# Mutations in a minibinder against a GUN4 domain-containing protein

Target, a GUN4 domain-containing protein from Nostocales: MAGKKDIKLSSRRGVDYSKLRDLLAVGNWKDADYETYLVMLQAVGLKEHGSIHERQLLNFPCTDFRTIDRLWVKYSDGIFGFSVQKEIYLSVGGQPDGKYYEEAWNKFGDRVGWRVENSWINYDQVTFDTSAPRGHLPIGECFSRGVGIEVIIFSRLETCKM

Starting design, a 92-residue minibinder: EKVYRILGILIINRDELILFMIMEKNEEEKILHVILKDNSGKVAEKTEVLPKSIPEEEKKSYMKKLASEIGEENGIKEGFPEKLDEFLREEQ

In silico complex, binder last:
Amino acid sequence: MAGKKDIKLSSRRGVDYSKLRDLLAVGNWKDADYETYLVMLQAVGLKEHGSIHERQLLNFPCTDFRTIDRLWVKYSDGIFGFSVQKEIYLSVGGQPDGKYYEEAWNKFGDRVGWRVENSWINYDQVTFDTSAPRGHLPIGECFSRGVGIEVIIFSRLETCKM
Amino acid sequence: EKVYRILGILIINRDELILFMIMEKNEEEKILHVILKDNSGKVAEKTEVLPKSIPEEEKKSYMKKLASEIGEENGIKEGFPEKLDEFLREEQ
């Protein structure tokens, strides 16, 4: 278990990822999901009251994305993380080019459990434990409605070689 | 397979959750997708098809009016048009 706490918490802007790490380490997936949103705002230079734009996601610091993703992957034993979600999106026909592929997006939703019986779940239907499908988390309350902002995230991950 | 180009995304952290996404539907139309959450935790979602033929000078005014109408229809009035206006200025 010592190896799981040895992830270097690197950041381009000096964001403190220790709270995210500690939440993930104890399996508090819901608070970790919210903390992920907060540290992403900080990584692009915003406080809790900023607006995040697709340009900021497209230029998201690779160092910080890597830190966030390594934490999610490590403490979920490979079940969760943006990189896991990207892999699944590509496997169902998505492309990491920032475009919205409607059929692939719907299949992605089915595969990660964000879409059940052709309906996108509400945030209160999220499974915040490791019984969830692979790639179920992080989801983000403002992202969970089937809108597809994650295709921008996957495009940036591709640029970051993730 | 329908493939859309994303034109803009806005996430406003007022009352925890506001999301705005605009996608190019075709040469003449856009899709605006809006998710709103009020102070009670009620979530409202709306999808609008928008024309592309709006004169460039009038686009910001049109979007502000649309955002205000969507906010009013869902009982979210305070701050929403101002946050959209801030978003449009930051995109320039």

The site comprised three main parts of the target: Gly50 to Arg55, Lys99 to Ala104, and Glu141 to Ile149 with nearby Ile152. The binder's N-terminal residues ran along the second part, pairing backbones with target Tyr100 and Glu102. Its strands covered the largely nonpolar patch around target Phe143, Val147 and Ile149, and its C-terminal end reached target His53.

All structures and outcomes here were computed by structure prediction, and none was measured in a laboratory. Each mutant was built on and compared with the baseline, the best design up to that point.

## V3F

Binder Val3, in the N-terminal loop, packed against target Lys99 and Tyr101. With V3F in place, predicted binding fell. The mutant could not be placed reliably on the target, which suggested that a phenyl ring was too bulky for this position.

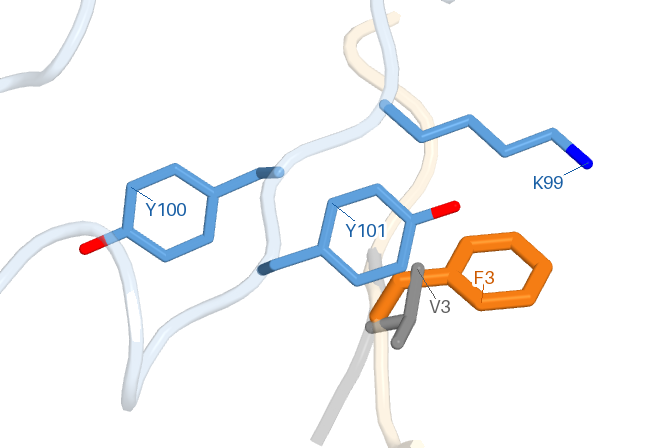
V3F beside target Lys99, Tyr100 and Tyr101, with the old side chain gray, the new one orange and target residues blue. Here and below, any dashes link polar atoms that lie close in one sampled model; only those that persist from model to model count as bonds in the text.

## L7A/M21L

Binder Leu7, in the first strand, grazed target Glu54, while Met21, in the second, packed on target Val147. Under L7A/M21L, computed affinity held steady. Ala7 still grazed Glu54 and Leu21 still met Val147, so the replacements apparently did the same work.

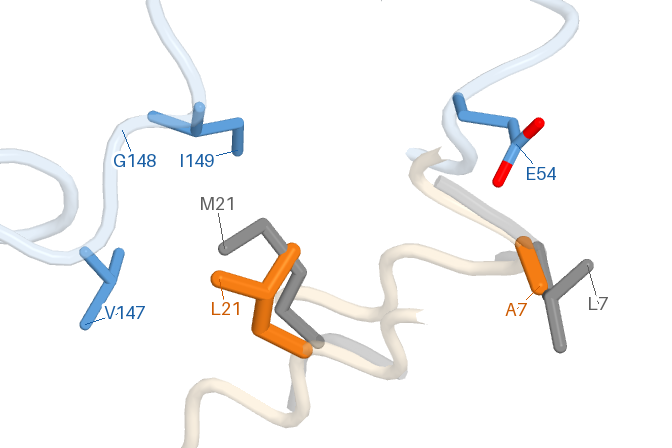
L7A and M21L with target Glu54, Val147, Gly148 and Ile149.

## I6L/I35L

Binder Ile6, in the first strand, lay against target Tyr100 and Ile152, and Ile35, in the third, against target Arg145 and Val147. I6L/I35L modified both positions, and predicted affinity fell sharply. No dependable pose emerged. Leucine is as hydrophobic as isoleucine but branches farther from the backbone, so shape or strand preference may have mattered at either position.

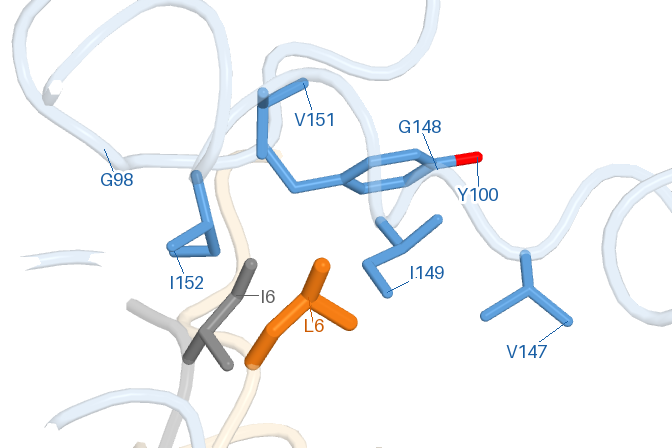
I6L among target residues including Tyr100, Val147, Ile149 and Ile152.

## I11F

Binder Ile11, in the first strand, paired backbones with target Ile52 and packed on target Cys142, Phe143 and Ile149. With I11F in place, modelled binding was far weaker than for the baseline. The binder's placement became uncertain, probably because a rigid ring did not fit this hydrophobic cluster.

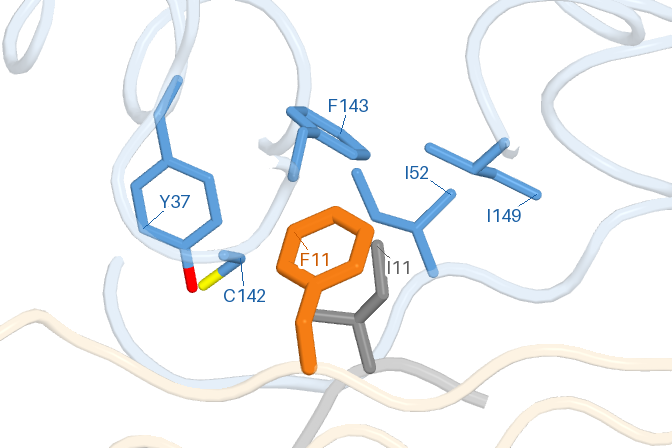
I11F with target Tyr37, Ile52, Cys142, Phe143 and Ile149.

## F87Y

Binder Phe87, in the second helix, made only marginal contact with target His53. With F87Y in place, predicted binding rose, and this mutant became the baseline. Tyr87 had no consistent target contact, but binder Glu91 gained a hydrogen bond to His53, while binder Ile35 lost its packing on target Arg145. The added hydroxyl may have acted indirectly, by adjusting the binder's C-terminal end.

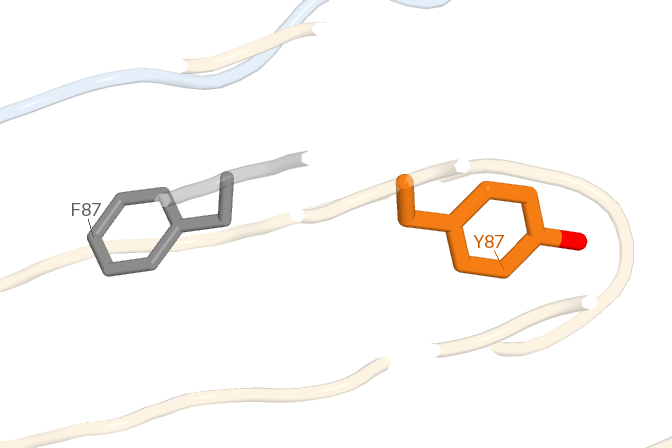
F87Y, with the old binder laid onto the new pose and no target residue close enough to draw.

## E82D

Binder Glu82, also in the second helix, had no lasting contact with the target. Under E82D, expected affinity was essentially unchanged. Asp82 likewise stayed clear. Binder Glu1 lost a hydrogen bond to the backbone of target Glu102, and binder Lys37 its salt bridge with target Glu141, so these links appeared dispensable.

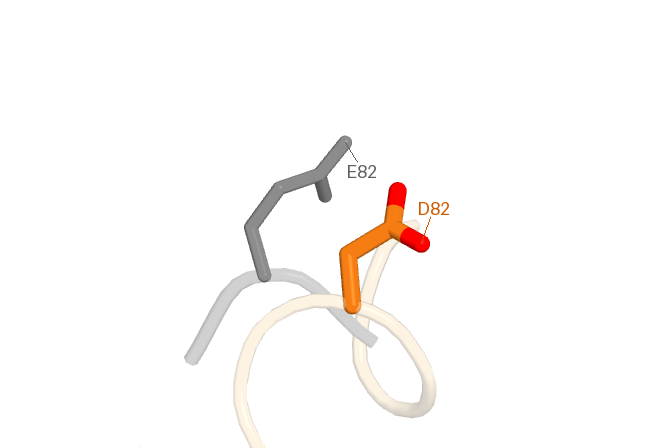
E82D, with no target residue near enough to be shown.

## I6T/I9A

Binder Ile6 packed on target Tyr100 and Ile152. Ile9, in the same strand, made backbone hydrogen bonds with target Glu54 and packed on it and target Ile149. With the binder modified by I6T/I9A, predicted affinity held steady.

Thr6 traded its packing for a hydrogen bond to the backbone of target Gly98. Ala9 kept the backbone bonds and the Ile149 contact, and binder Met21 gained packing on target Gly148 and Ile149. These contacts may have offset the lost hydrophobic surface, and threonine also preserved isoleucine's beta branch.

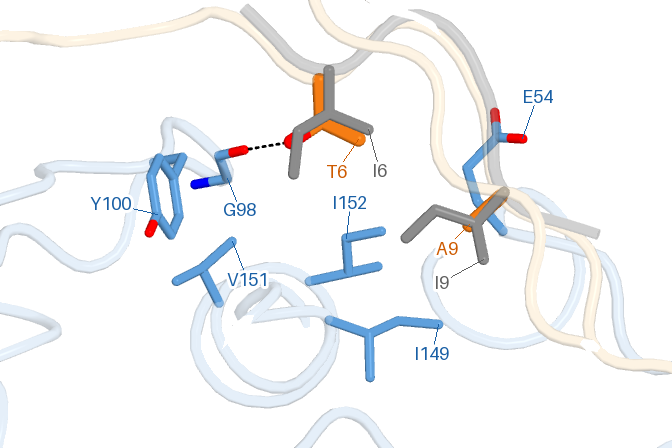
I6T and I9A with target residues including Glu54, Gly98, Tyr100, Ile149 and Ile152.

## K2R

Binder Lys2, in the N-terminal loop, paired backbones with target Glu102 and packed against it. With K2R in place, computed binding was weaker than for the baseline. Arg2 kept both interactions and the positive charge, and binder Ile35 regained target Arg145. The contacts did not explain the decline.

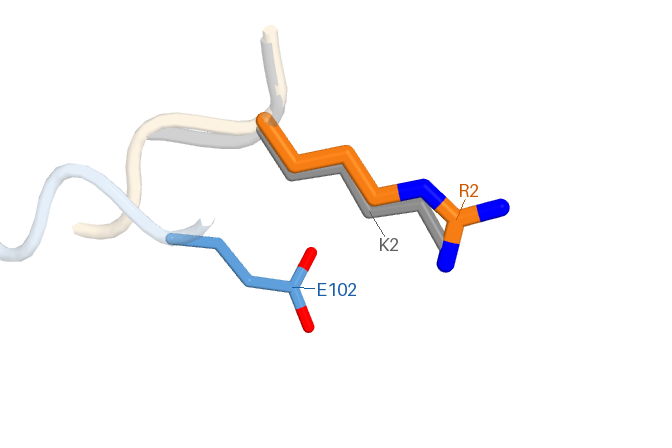
K2R beside target Glu102.

## R14H/L19M

Binder Arg14, in the loop after the first strand, packed on target His49 and hydrogen-bonded to its backbone. Binder Leu19, in the second strand, rested on target Val147. With R14H/L19M in place, predicted binding stayed level. His14 made no persistent contact, but binder Tyr87 picked up a hydrogen bond to the His49 backbone. Met19 still covered Val147, which seemed to accept either nonpolar partner.

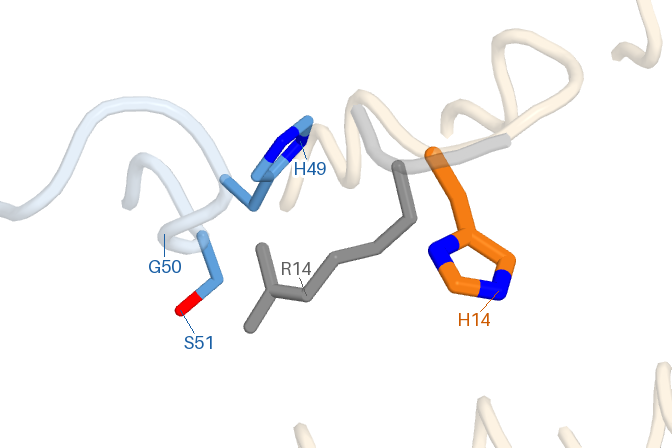
R14H near target His49, Gly50 and Ser51.

## R14Y

Binder Arg14, with its packing and hydrogen bond to target His49, was next changed alone. Under R14Y, modelled affinity held steady. Tyr14 kept only the packing. Elsewhere, binder Asn13 gained a backbone hydrogen bond with target Gly50, and at target Glu102 binder Tyr4 gained packing while binder Glu1 lost its hydrogen bond. Both substitutions at position 14 suggested that arginine was not required in this pose.

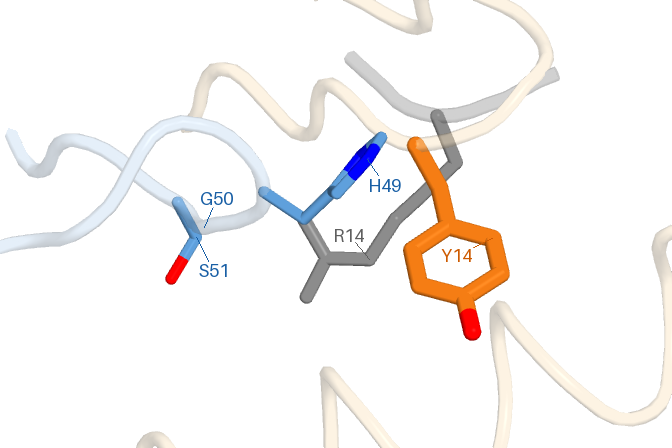
R14Y near target His49, Gly50 and Ser51.

## I6P

Binder Ile6 still rested on target Tyr100 and Ile152. When I6P was introduced, predicted affinity fell. Pro6 kept Ile152 but met target Lys99 in place of Tyr100, and binder Glu91 lost its hydrogen bond to target His53. New polar links from binder Arg14 to target Tyr34 and Glu48 did not make up the difference. Since threonine had been tolerated without Tyr100 packing, the likelier cause was proline's constrained backbone, which suits a strand poorly.

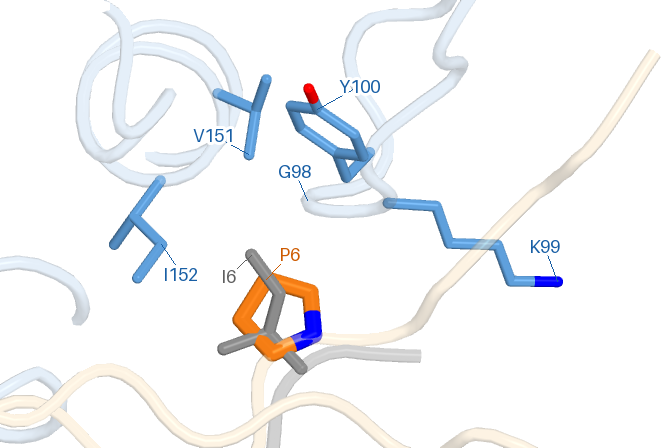
I6P with target Gly98, Lys99, Tyr100, Val151 and Ile152.

## V3Y/L7I

Binder Val3 packed on target Lys99 and Tyr101, and binder Leu7 only brushed target Glu54. With V3Y/L7I in place, expected binding was much weaker than for the baseline. The model found no trustworthy arrangement of the complex. The earlier V3F result pointed to the aromatic ring, although a contribution from L7I could not be excluded.

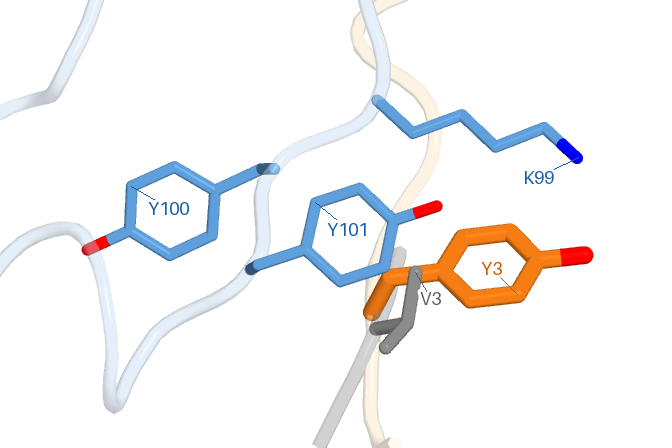
V3Y beside target Lys99, Tyr100 and Tyr101.

## E16Q/M21A

Of these two residues in the binder's second strand, Glu16 had no stable target contact and Met21 packed on target Val147. With E16Q/M21A in place, predicted binding rose greatly, and this mutant became the baseline.

Neither new residue touched the target consistently, but the pose shifted. Binder Arg5 gained packing and a salt bridge with target Glu54, binder Ile9 let go of Glu54, and binder Ile6 added packing on target Gly148. The smaller Ala21 may have let the sheet settle differently, or removing Glu16's charge may have helped. Neither mutation was tested alone.

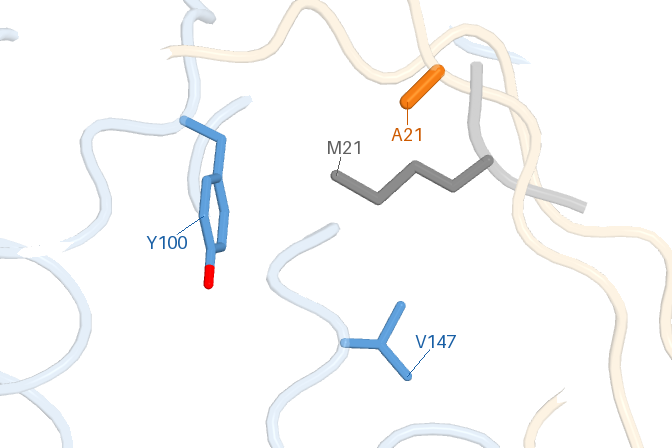
M21A with target Tyr100 and Val147.

## K52A/E91M

Binder Lys52 lay in a loop with no regular target contact, and binder Glu91, near the C terminus, packed on target His53. Under K52A/E91M, computed affinity remained about the same. Ala52 stayed off the target and Met91 kept the packing, suggesting that His53 did not need an acidic partner here. Binder Ile11 lost contact with target Tyr37, and binder Lys37 a hydrogen bond to the backbone of target Arg145.

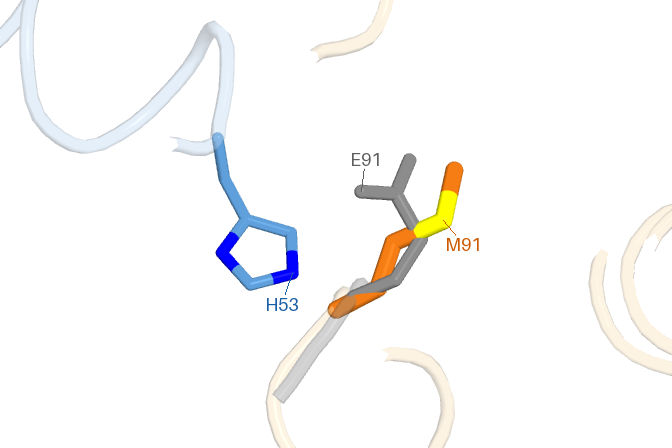
E91M beside target His53.

## V3P/I6S

Binder Val3 packed on target Lys99 and Tyr101, while binder Ile6 now touched target Tyr100, Gly148, Ile149 and Ile152. V3P/I6S changed both, and predicted affinity dropped steeply. The pose could no longer be assigned with confidence. Proline may have distorted the segment that paired with the target backbone, and serine offered neither a beta branch nor much nonpolar surface. Their effects could not be separated.

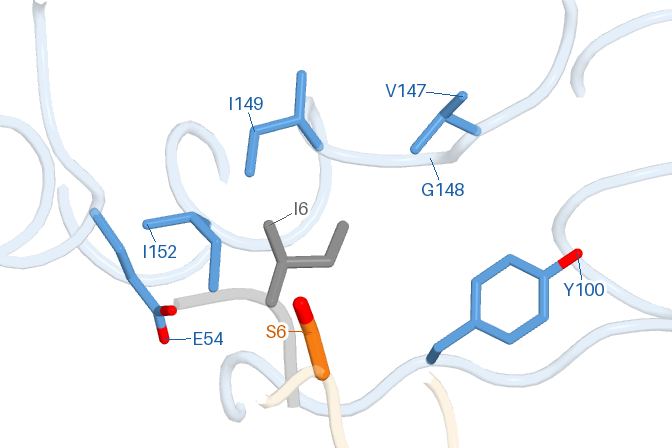
I6S with target Glu54, Tyr100, Val147, Gly148, Ile149 and Ile152.

## I9T/D38N

Binder Ile9 now paired backbones with target Ile52 and packed on target Phe143 and Ile149. The backbone of binder Asp38, in the third strand, hydrogen-bonded to target Arg145. With I9T/D38N in place, modelled binding was far weaker than for the baseline.

Thr9 kept the pairing and added a backbone hydrogen bond to target Ser51, but lost both packing contacts. Asn38 only grazed Arg145. A hydroxyl on the nonpolar patch, the loss of negative charge near the arginine, or both could have been responsible.

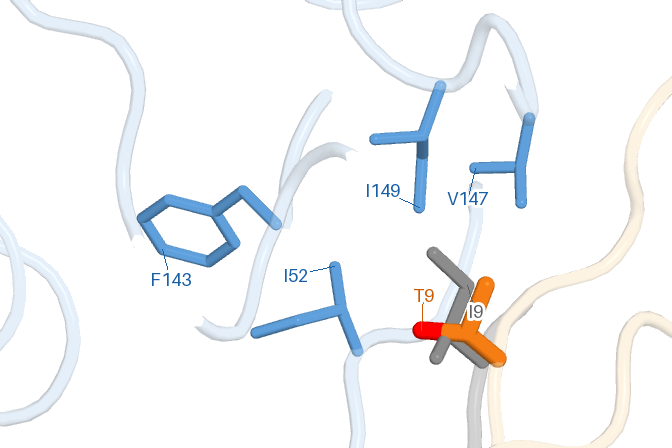
I9T with target Ile52, Phe143, Val147 and Ile149.

## The final design

The best design carried F87Y and E16Q/M21A. It was predicted to bind far better than the starting design, with a confidently modelled interface.

Final sequence: EKVYRILGILIINRDQLILFAIMEKNEEEKILHVILKDNSGKVAEKTEVLPKSIPEEEKKSYMKKLASEIGEENGIKEGFPEKLDEYLREEQ

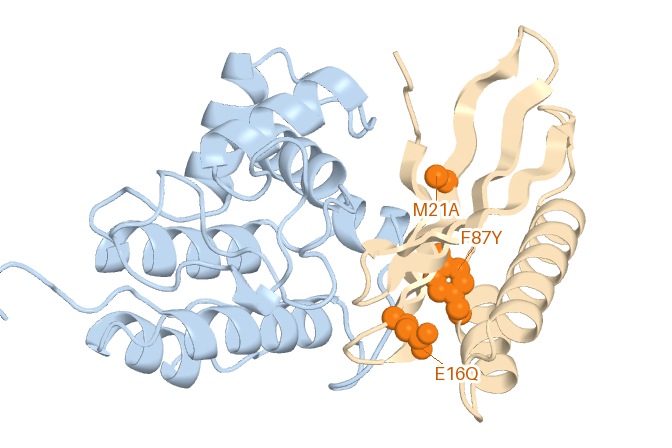
The final complex, with the target pale blue, the binder pale orange and the side chains that differ from the start as orange spheres.

## What the predictions favored at this site

The predictions favored an extended binder N terminus, with Lys2 and Tyr4 pairing backbones with target Glu102 and Tyr100. Lysine was preferred to arginine at position 2. Compact Val3 suited target Lys99 and Tyr101, and every mutant with an aromatic residue or proline there fared worse.

Aliphatic side chains carried the center: binder Ile6 on target Tyr100, Ile149 and Ile152, Ile9 on target Phe143 and Ile149, Ile11 on target Tyr37, Cys142 and Phe143, and Leu17 and Leu19 on target Val147. Before the pose shifted, Thr6 and Ala9 were tolerated together. The predictions argued against proline at 6 and phenylalanine at 11 and, with less certain attribution, against leucine or serine at 6 and threonine at 9.

Around this center, the favored design placed binder Arg5 against target Glu54, the backbone of binder Asp38 against target Arg145, and binder Tyr87 against target Ser51 and His53. It also combined a small Ala21 with a neutral Gln16. The improving mutations seemed to act indirectly, so the predictions favored judging a substitution by the whole pose as well as by its own contacts.